# Side-chain changes in a minibinder against a Chloroflexota transcriptional repressor

The target is a transcriptional repressor from Chloroflexota, possibly a single domain of the protein.

Target sequence: MSKAQEWLDCLQRNGYRITDPRRVVVEIMAESTQALTPLMVYEIGHRRYPKLGLVTVYRTLEKLEELNLIQRVHQPQGCQAFVTAFQGHQHLLVCSGCGRVEFFEGDEEGIEALIEKISQRSGYKVGEHWLQLFGECRECQTQRAVPT

Starting binder sequence: QPYFSREEIRRYAEENARRYFPDSPDYEQALRDMTSNALRLLEELRRAEGDSAEGRRLGRELRRRLFTPD

Here is the predicted structure of the unmutated complex.
């Protein structure tokens, strides 16, 4: 069963009627490996389903977020974008140039040591963390460095 | 007759944003996106049309698509 079909089933179990334009939005988000703004989803979806409206895009994304299937990502330009949600600890690299999102597995000992230091100094019991790093992916670096 | 005035586009966008996103944190972004997208599409239609009657028909149809949920 595809991720898109799993998400559609989840929406239906939670009382959301699935229409063709809503299905298109769900498929776009479930298939994406990038951070997508609502307008990017609209532009992709409008090509697949010309009657797709922006209201439907926004409402479908809100429902997906409500069900914790997608999460907001802060973009450097201040626009809200979304990625597929993960449970627990989440480590993301977000490209400032193209919006590509990469998940990384870092030095877990280093991250846990930092969290422990923060816990001791703050008195917080830290339960989960999400780490988003902003940078420039290899493709954007190449395009900027070598004009053709 | 013109397809839509810019004021009509803004009014319809605001009505839809209030109707569908009255307490949403996305209200302002949705309003801007709906307005700018509609204005862009109407500009594209006017440039591609040579026939104002067909442009008016497409403009009415596009309003239905952009501001009415499917």
């Amino acid at each position: 069963m595809s991720k898109a079909q799993e998400w559609l089933d989840c929406l239906q179990r939670n009382g959301y009627r699935i229409t063709d334009p809503r299905r298109v939005v769900v498929e776009i988000m479930a298939e994406s490996t990038q951070a997508l703004t609502p307008l990017m989803v609209y532009e992709i979806g409008h090509r697949r389903y010309p009657k797709l409206g922006l209201v439907t895009v926004y409402r479908t994304l809100e429902k997906l977020e409500e069900l914790n299937l997608i999460q907001r990502v802060h973009q450097p330009q201040g626009c809200q974008a979304f990625v597929t949600a993960f449970q627990g600890h989440q480590h993301l690299l977000v490209c400032s140039g193209c919006g590509r999102v990469e998940f990384f597995e870092g030095d877990e000992e280093g991250i846990e040591a930092l969290i422990e230091k923060i816990s001791q100094r703050s008195g917080y019991k830290v339960g989960e963390h999400w780490l988003q790093l902003f940078g420039e992916c290899r493709e954007c670096q190449t395009q900027r460095a070598v004009p053709t | 007759q013109p397809y839509f005035s810019r004021e009509e586009i803004r009014r319809y966008a605001e009505e839809n944003a209030r109707r569908y996103f009255p307490d949403s944190p996305d209200y302002e972004q949705a309003l801007r996106d709906m307005t700018s997208n509609a204005l862009r599409l109407l500009e594209e239609l006017r440039r591609a049309e040579g026939d104002s009657a067909e442009g008016r028909r497409l403009g009415r149809e596009l309003r239905r698509r952009l501001f009415t949920p499917d």

All structures and binding effects described here are model predictions, and experiments could show something different.

## The binder's central loop and helices 2 and 3

The first candidate makes the change D26E in the starting binder, and predicted affinity falls. Asp26 sits in the loop between binder helices 1 and 2, where it rests against the target's Tyr58 and forms a salt bridge with Arg72, close to the like-charged Glu62. With glutamate, the complex cannot be modelled reliably. The charge is the same, so the extra length may place the carboxylate poorly between those opposite target charges.

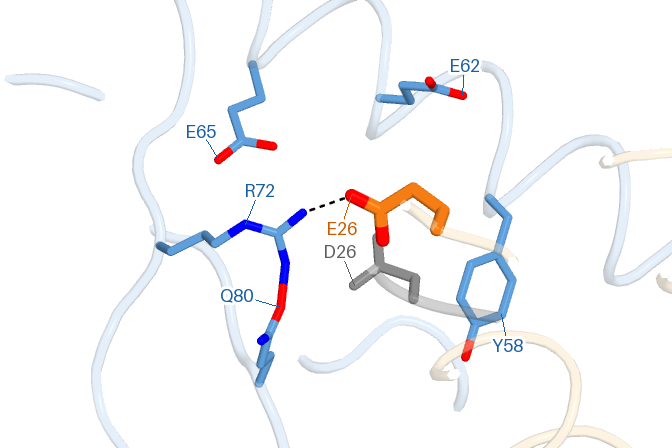
Close-up of D26E near target Tyr58, Glu62, Glu65, Arg72 and Gln80, with the old side chain in gray, the new one in orange and the target's residues in blue. These views use one predicted model apiece and draw its polar contacts as dashes; only those that persist from model to model count as bonds in the text.

D33K, in binder helix 2, is computed to be unfavorable. The original aspartate lies against the target's Tyr58 and hydrogen-bonds to it, while the lysine variant has no dependable placement. A carboxylate can accept a hydrogen bond from a tyrosine hydroxyl and a charged lysine cannot, which may explain the loss, although length and charge also differ.

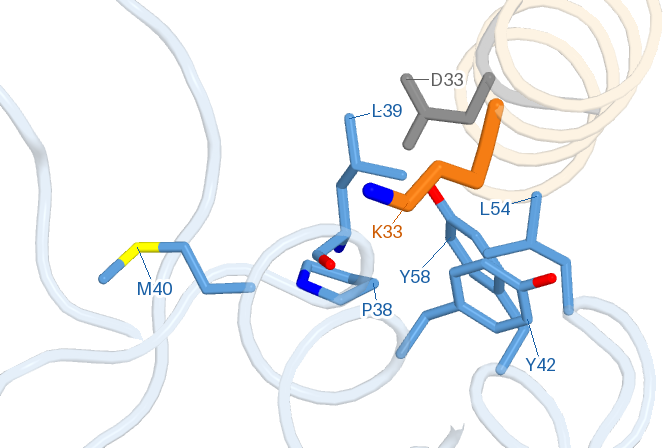
D33K laid onto the earlier design's pose, with target residues including Leu39, Tyr42, Leu54 and Tyr58.

With L66A in binder helix 3, predicted affinity falls. Leu66 only grazes the target's Tyr42, Leu54 and Val55, and the alanine variant's position on the target is uncertain. Such light contact explains little, but the leucine may help cover this nonpolar patch or support the binder's own fold.

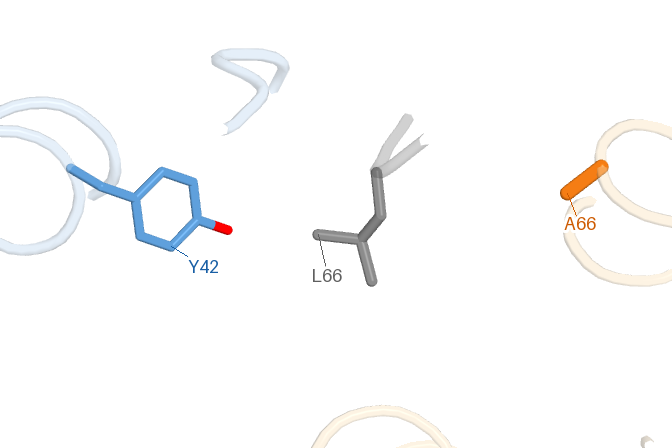
L66A laid onto the earlier design's pose, beside target Tyr42.

The change D26Q is computed to be unfavorable. Glutamine removes the charge that pairs binder Asp26 with the target's Arg72, along with any repulsion from Glu62, and no reliable arrangement emerges. Glutamate and glutamine are both longer than aspartate, so the starting pose may suit a short side chain here whatever the role of charge. The starting binder remains the current lead.

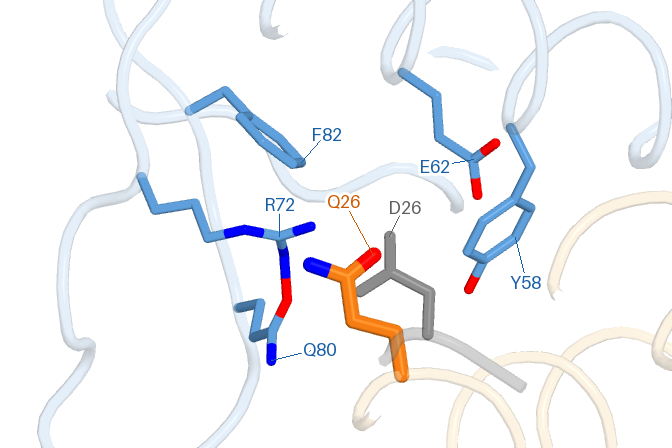
D26Q laid onto the earlier design's pose, with target Tyr58, Glu62, Arg72, Gln80 and Phe82.

## Binder helix 2 and the C-terminal tail

N37D, in helix 2, gives a large rise in predicted affinity. Asn37 hydrogen-bonds to the target's Tyr42 and lies against Leu54, whereas the aspartate merely brushes Tyr42. The binder also repositions. Its Arg64 gains a hydrogen bond to the backbone of target Pro50, and the backbone of its Pro69 bonds to those of target Leu54 and Val55. Meanwhile, binder Phe21 loses contact with target Arg59 and Glu62.

Because position 37 itself touches less of the target, the gain probably comes from the new seating of the binder's C-terminal region. This candidate becomes the current lead, and N37D is carried forward.

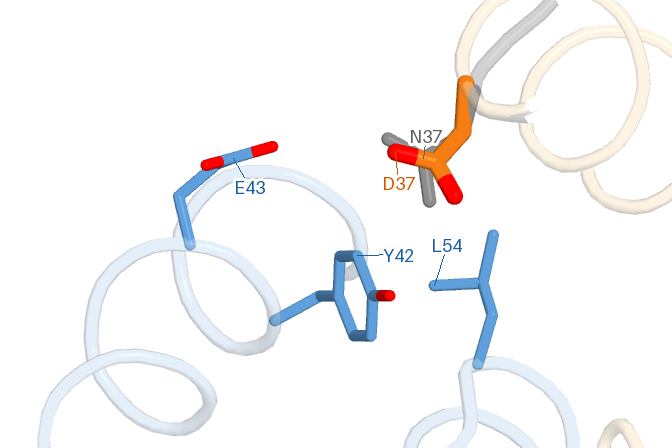
Close-up of N37D with target Tyr42, Glu43 and Leu54.

For R40Y, further along helix 2, predicted affinity falls sharply. Binder Arg40 has no persistent contact with the target in the current lead, yet the tyrosine variant cannot be placed with confidence. The contacts do not explain this result.

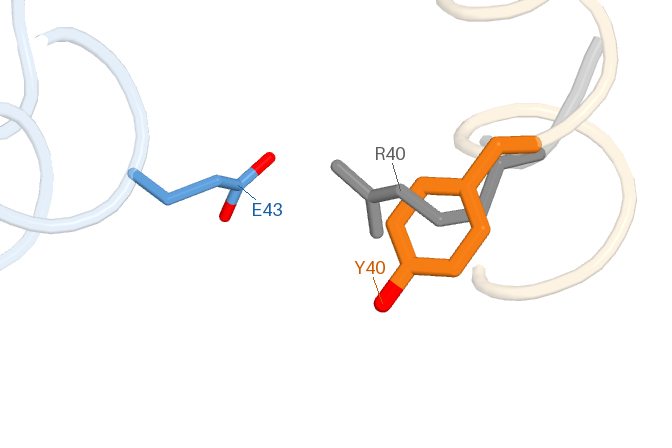
R40Y laid onto the earlier design's pose, near target Glu43.

P69A, in the binder's tail, is computed to be unfavorable. Pro69 sits against the target's Val55 and makes backbone hydrogen bonds with Leu54 and Val55. Alanine loses these contacts, and its backbone bonds to Thr56 instead. New contacts between binder Phe21 and target Arg59, and between binder Asp37 and target Leu54, do not compensate. Proline restricts the backbone, so it plausibly holds the tail in a shape suited to this stretch of the target.

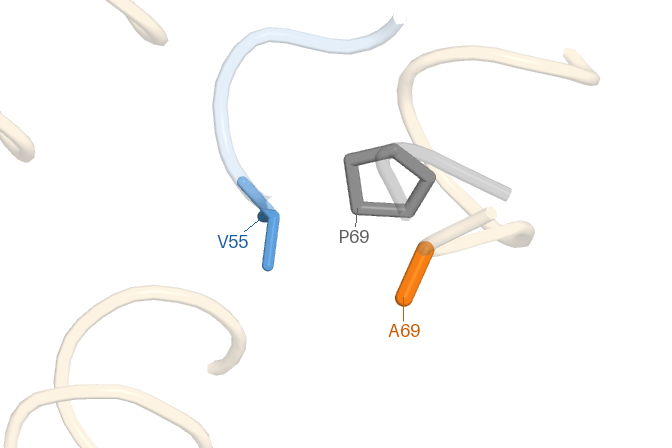
Close-up of P69A beside target Val55.

The next candidate carries Q29E, in helix 2, and its predicted affinity falls steeply. Binder Gln29 touches the target's Cys79 and hydrogen-bonds to the backbone of Gln80, while its own backbone bonds to Tyr58. The glutamate variant gives no trustworthy model of the complex. Glutamine's amide can donate a hydrogen bond to a backbone carbonyl and a carboxylate cannot, so a lost donor or a poorly accommodated charge may be responsible.

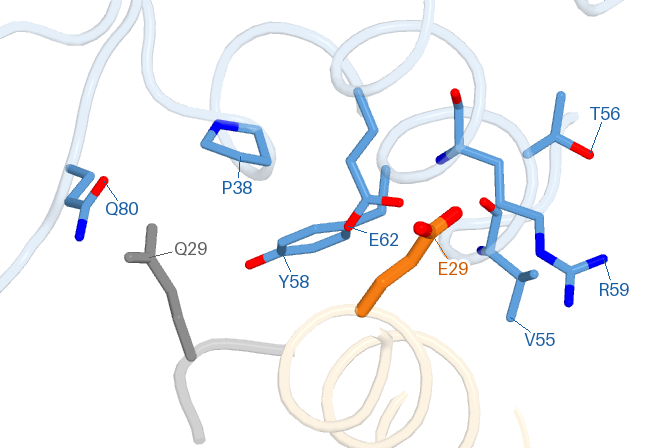
Q29E laid onto the earlier design's pose, with target residues including Tyr58, Arg59, Glu62 and Gln80.

## Binder helix 3, the central loop and helix 2

With L58K in binder helix 3, predicted affinity rises. Neither the leucine nor the lysine makes lasting contact with the target, but the pose shifts. Binder Phe21 trades target Val55 for Arg59, and binder Met34 comes to rest on Val55. Binder Asp26 leaves the target's Tyr58 and Glu62 and now lies near Glu65, another acidic residue.

The effect appears indirect, perhaps acting through the arrangement of the binder's helices or its overall charge. This candidate, N37D+L58K, becomes the current lead.

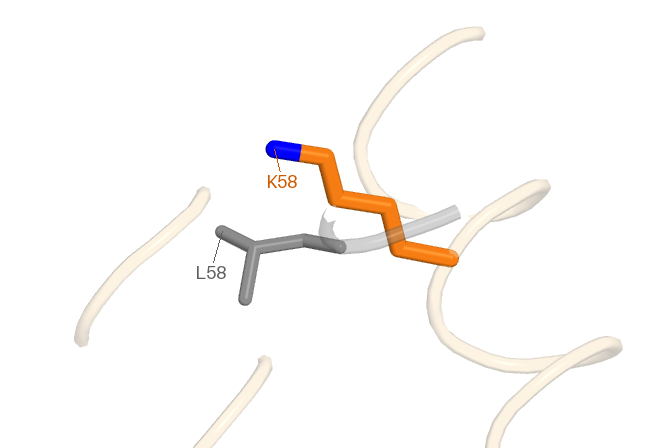
Close-up of L58K, with no target residue near enough to be drawn.

D26R leaves predicted affinity about the same, and the change is not kept. In the current lead, binder Asp26 pairs with the target's Arg72 while sitting near Glu65. Arginine reverses the relationship, forming a salt bridge with Glu65 and lying against the like-charged Arg72. Either residue thus meets both attraction and repulsion, which may balance. The site also accepts a long side chain here, suggesting that the apparent preference for a short one belongs to the starting pose.

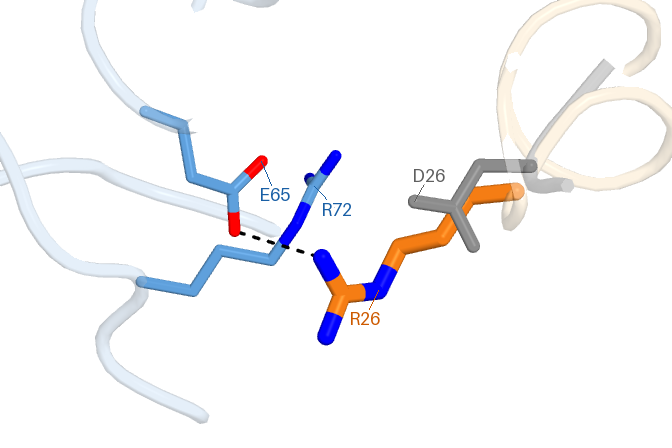
Close-up of D26R with target Glu65 and Arg72.

R40Y, now made in the N37D+L58K background, is computed to be roughly neutral and is not retained. Binder Arg40 lies against the target's Leu39 in this pose, and tyrosine does the same. Binder Glu44 also ceases to sit near the like-charged target Glu43, with no clear benefit. Both arginine's aliphatic stem and a tyrosine ring can cover a leucine, which may account for the tolerance. The contrast with the earlier R40Y candidate shows how much a prediction can depend on the rest of the design.

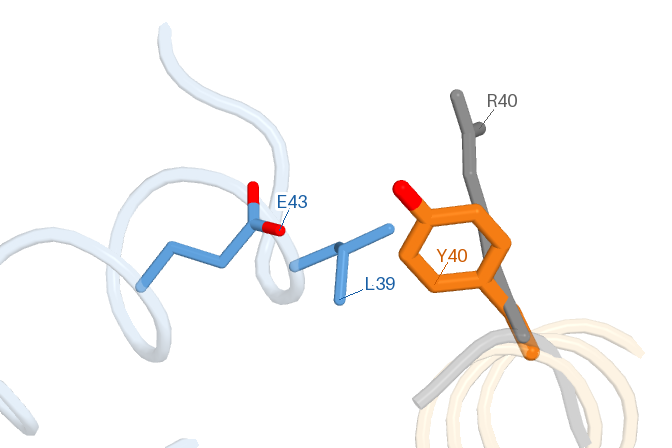
Close-up of R40Y with target Leu39 and Glu43.

M34Y, in helix 2, is computed to be strongly unfavorable. Binder Met34 fits against the target's Val55 and Tyr58, and its backbone hydrogen-bonds to Tyr58. With tyrosine, the binder has no well-defined position. A flexible methionine can adapt to the space between these residues, whereas a rigid ring with a polar hydroxyl probably crowds it.

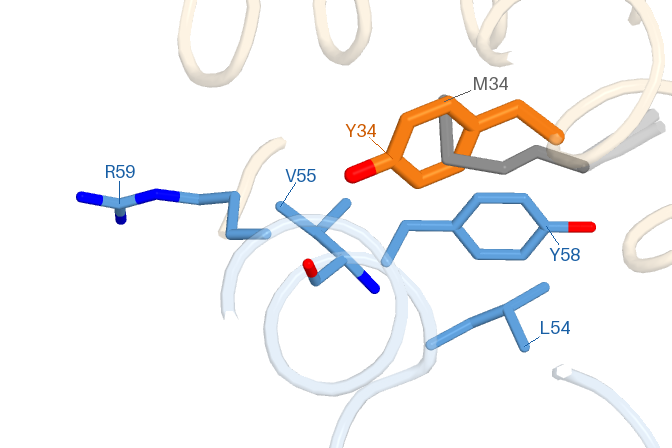
M34Y laid onto the earlier design's pose, with target Leu54, Val55, Tyr58 and Arg59.

## Binder helix 1 and the adjoining loop

Predicted affinity is essentially unchanged by A17I, in helix 1. Binder Ala17 makes only glancing contact with the target's Val55, and isoleucine makes none that persists. The added nonpolar bulk apparently finds no target surface to cover, and the current lead keeps alanine.

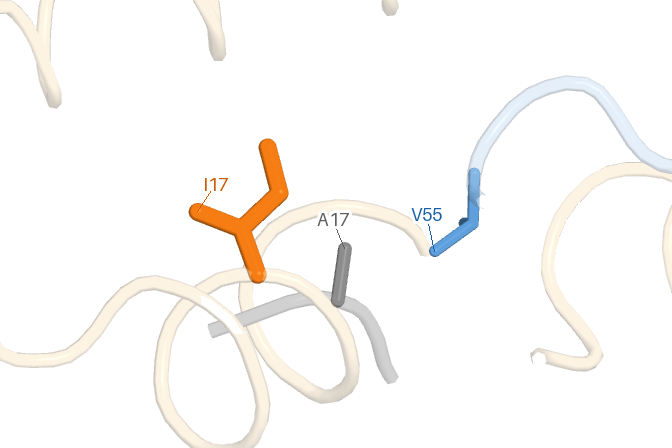
Close-up of A17I near target Val55.

F21L, in the loop after helix 1, is computed to be about neutral. Binder Phe21 lies across the target's Tyr58, Arg59 and Glu62, while leucine only skims Glu62. Binder Ala17 and Pro22 gain contacts with target Val55 and Glu62, respectively. Binder Ser24 loses its hydrogen bond to Glu62, and binder Asp26 loses both its salt bridge to target Arg72 and its proximity to Glu65. The loop seems able to exchange one set of contacts for another of similar value. Phenylalanine stays in the current lead.

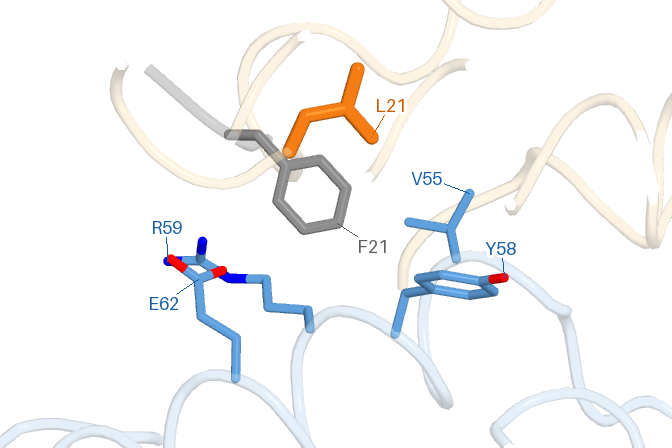
Close-up of F21L with target Val55, Tyr58, Arg59 and Glu62.

With Y20V in helix 1, predicted affinity holds roughly level. Binder Tyr20 rests on the target's Val55 and Arg59. Valine gives up Val55 but still touches Arg59, to which its backbone now hydrogen-bonds. That bond may offset the smaller contact surface, and the ring appears dispensable. The change is not carried forward.

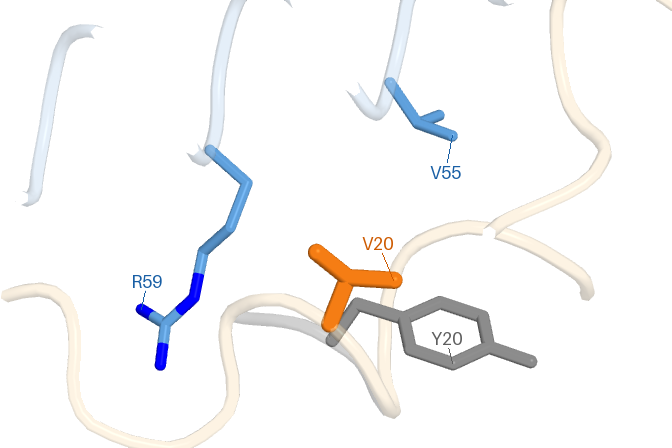
Close-up of Y20V with target Val55 and Arg59.

The loop change S24N makes little difference to predicted affinity and is also set aside. Serine and asparagine both hydrogen-bond to the target's Glu62, as expected of small polar residues that can donate to a carboxylate. Binder Asp26 no longer lies near the like-charged target Glu65, but this brings no evident gain.

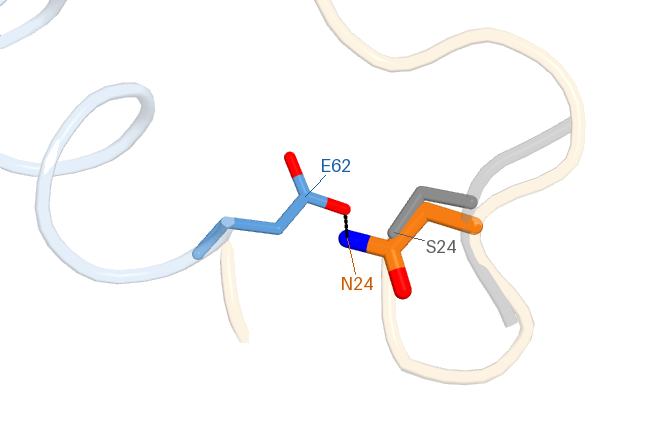
Close-up of S24N beside target Glu62.

## Binder helix 2 opposite target Leu39 and Tyr42

For L41R, predicted affinity falls by a large margin. Binder Leu41 covers the target's Leu39 and Tyr42. Arginine leaves Leu39 and instead lies against Tyr42 and His46, hydrogen-bonding to both. The pose shifts, and binder Met34 loses its packing against target Val55 and Tyr58. Binder Asp26 and Ala30 move onto Tyr58, with Asp26 now near target Glu62 rather than Glu65. The new hydrogen bonds apparently cannot repay the nonpolar packing lost at positions 41 and 34.

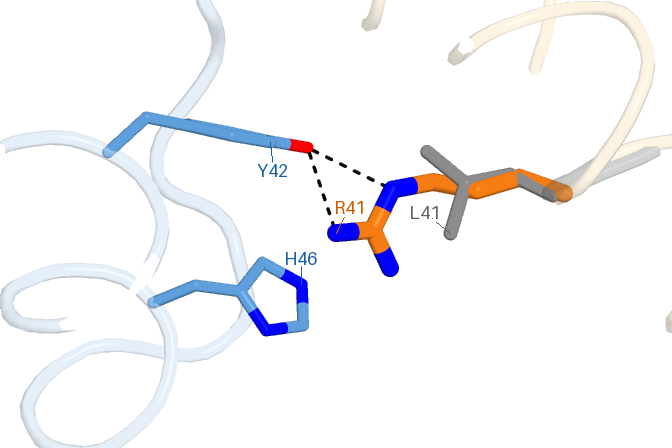
L41R with the old binder laid onto the new pose, beside target Tyr42 and His46.

## The complex as a whole

The best design overall is N37D+L58K. Its predicted affinity is far above that of the starting binder, and its interface is modelled with confidence.

Final binder sequence: QPYFSREEIRRYAEENARRYFPDSPDYEQALRDMTSDALRLLEELRRAEGDSAEGRRKGRELRRRLFTPD

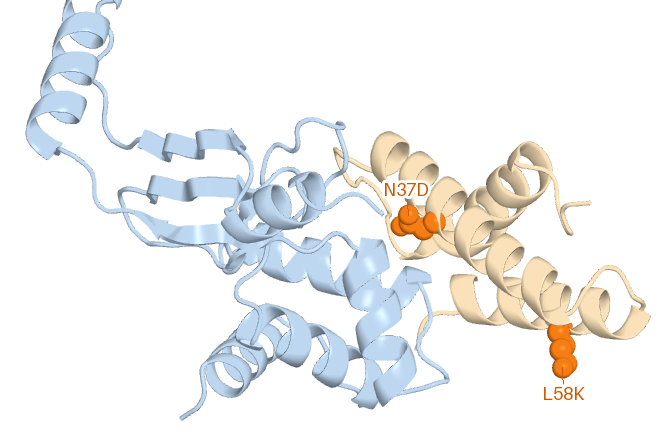
The whole final complex, with the target in pale blue, the binder in pale orange and the side chains that differ from the start as orange spheres.

## What the predictions favor

The predictions favor nonpolar coverage of the target's Leu39, Tyr42, Leu54, Val55 and Tyr58. On the binder, this means a flexible methionine at 34 and leucines at 41 and 66, accompanied by the untested Phe67 on Val55. Position 37 favors aspartate over asparagine, and in the final pose it touches target Leu39 and Leu54 and hydrogen-bonds to Tyr58. In the earlier poses where they are tested, Asp33, Gln29 and Pro69 are each preferred to their replacement. Lysine is favored over leucine at binder position 58, away from the interface.

The binder's C-terminal region supplies polar contacts whose individual value is untested. Its Arg65 hydrogen-bonds to target Tyr42 and the backbones of Pro50 and Leu52, and its Asp70 bonds to target Thr19 and forms a salt bridge with Arg22. Elsewhere the final design is more permissive, accepting isoleucine at 17, valine at 20, leucine at 21, asparagine at 24, arginine at 26 and tyrosine at 40, each on its own.

The predictions argue against a bulky ring at binder position 34, arginine at 41, lysine at 33, glutamate at 29 and alanine at 66 or 69. Changes at 26 and 40 need checking in each new pose. Overall, they favor preserving the nonpolar center of the interface over adding hydrogen bonds that displace it.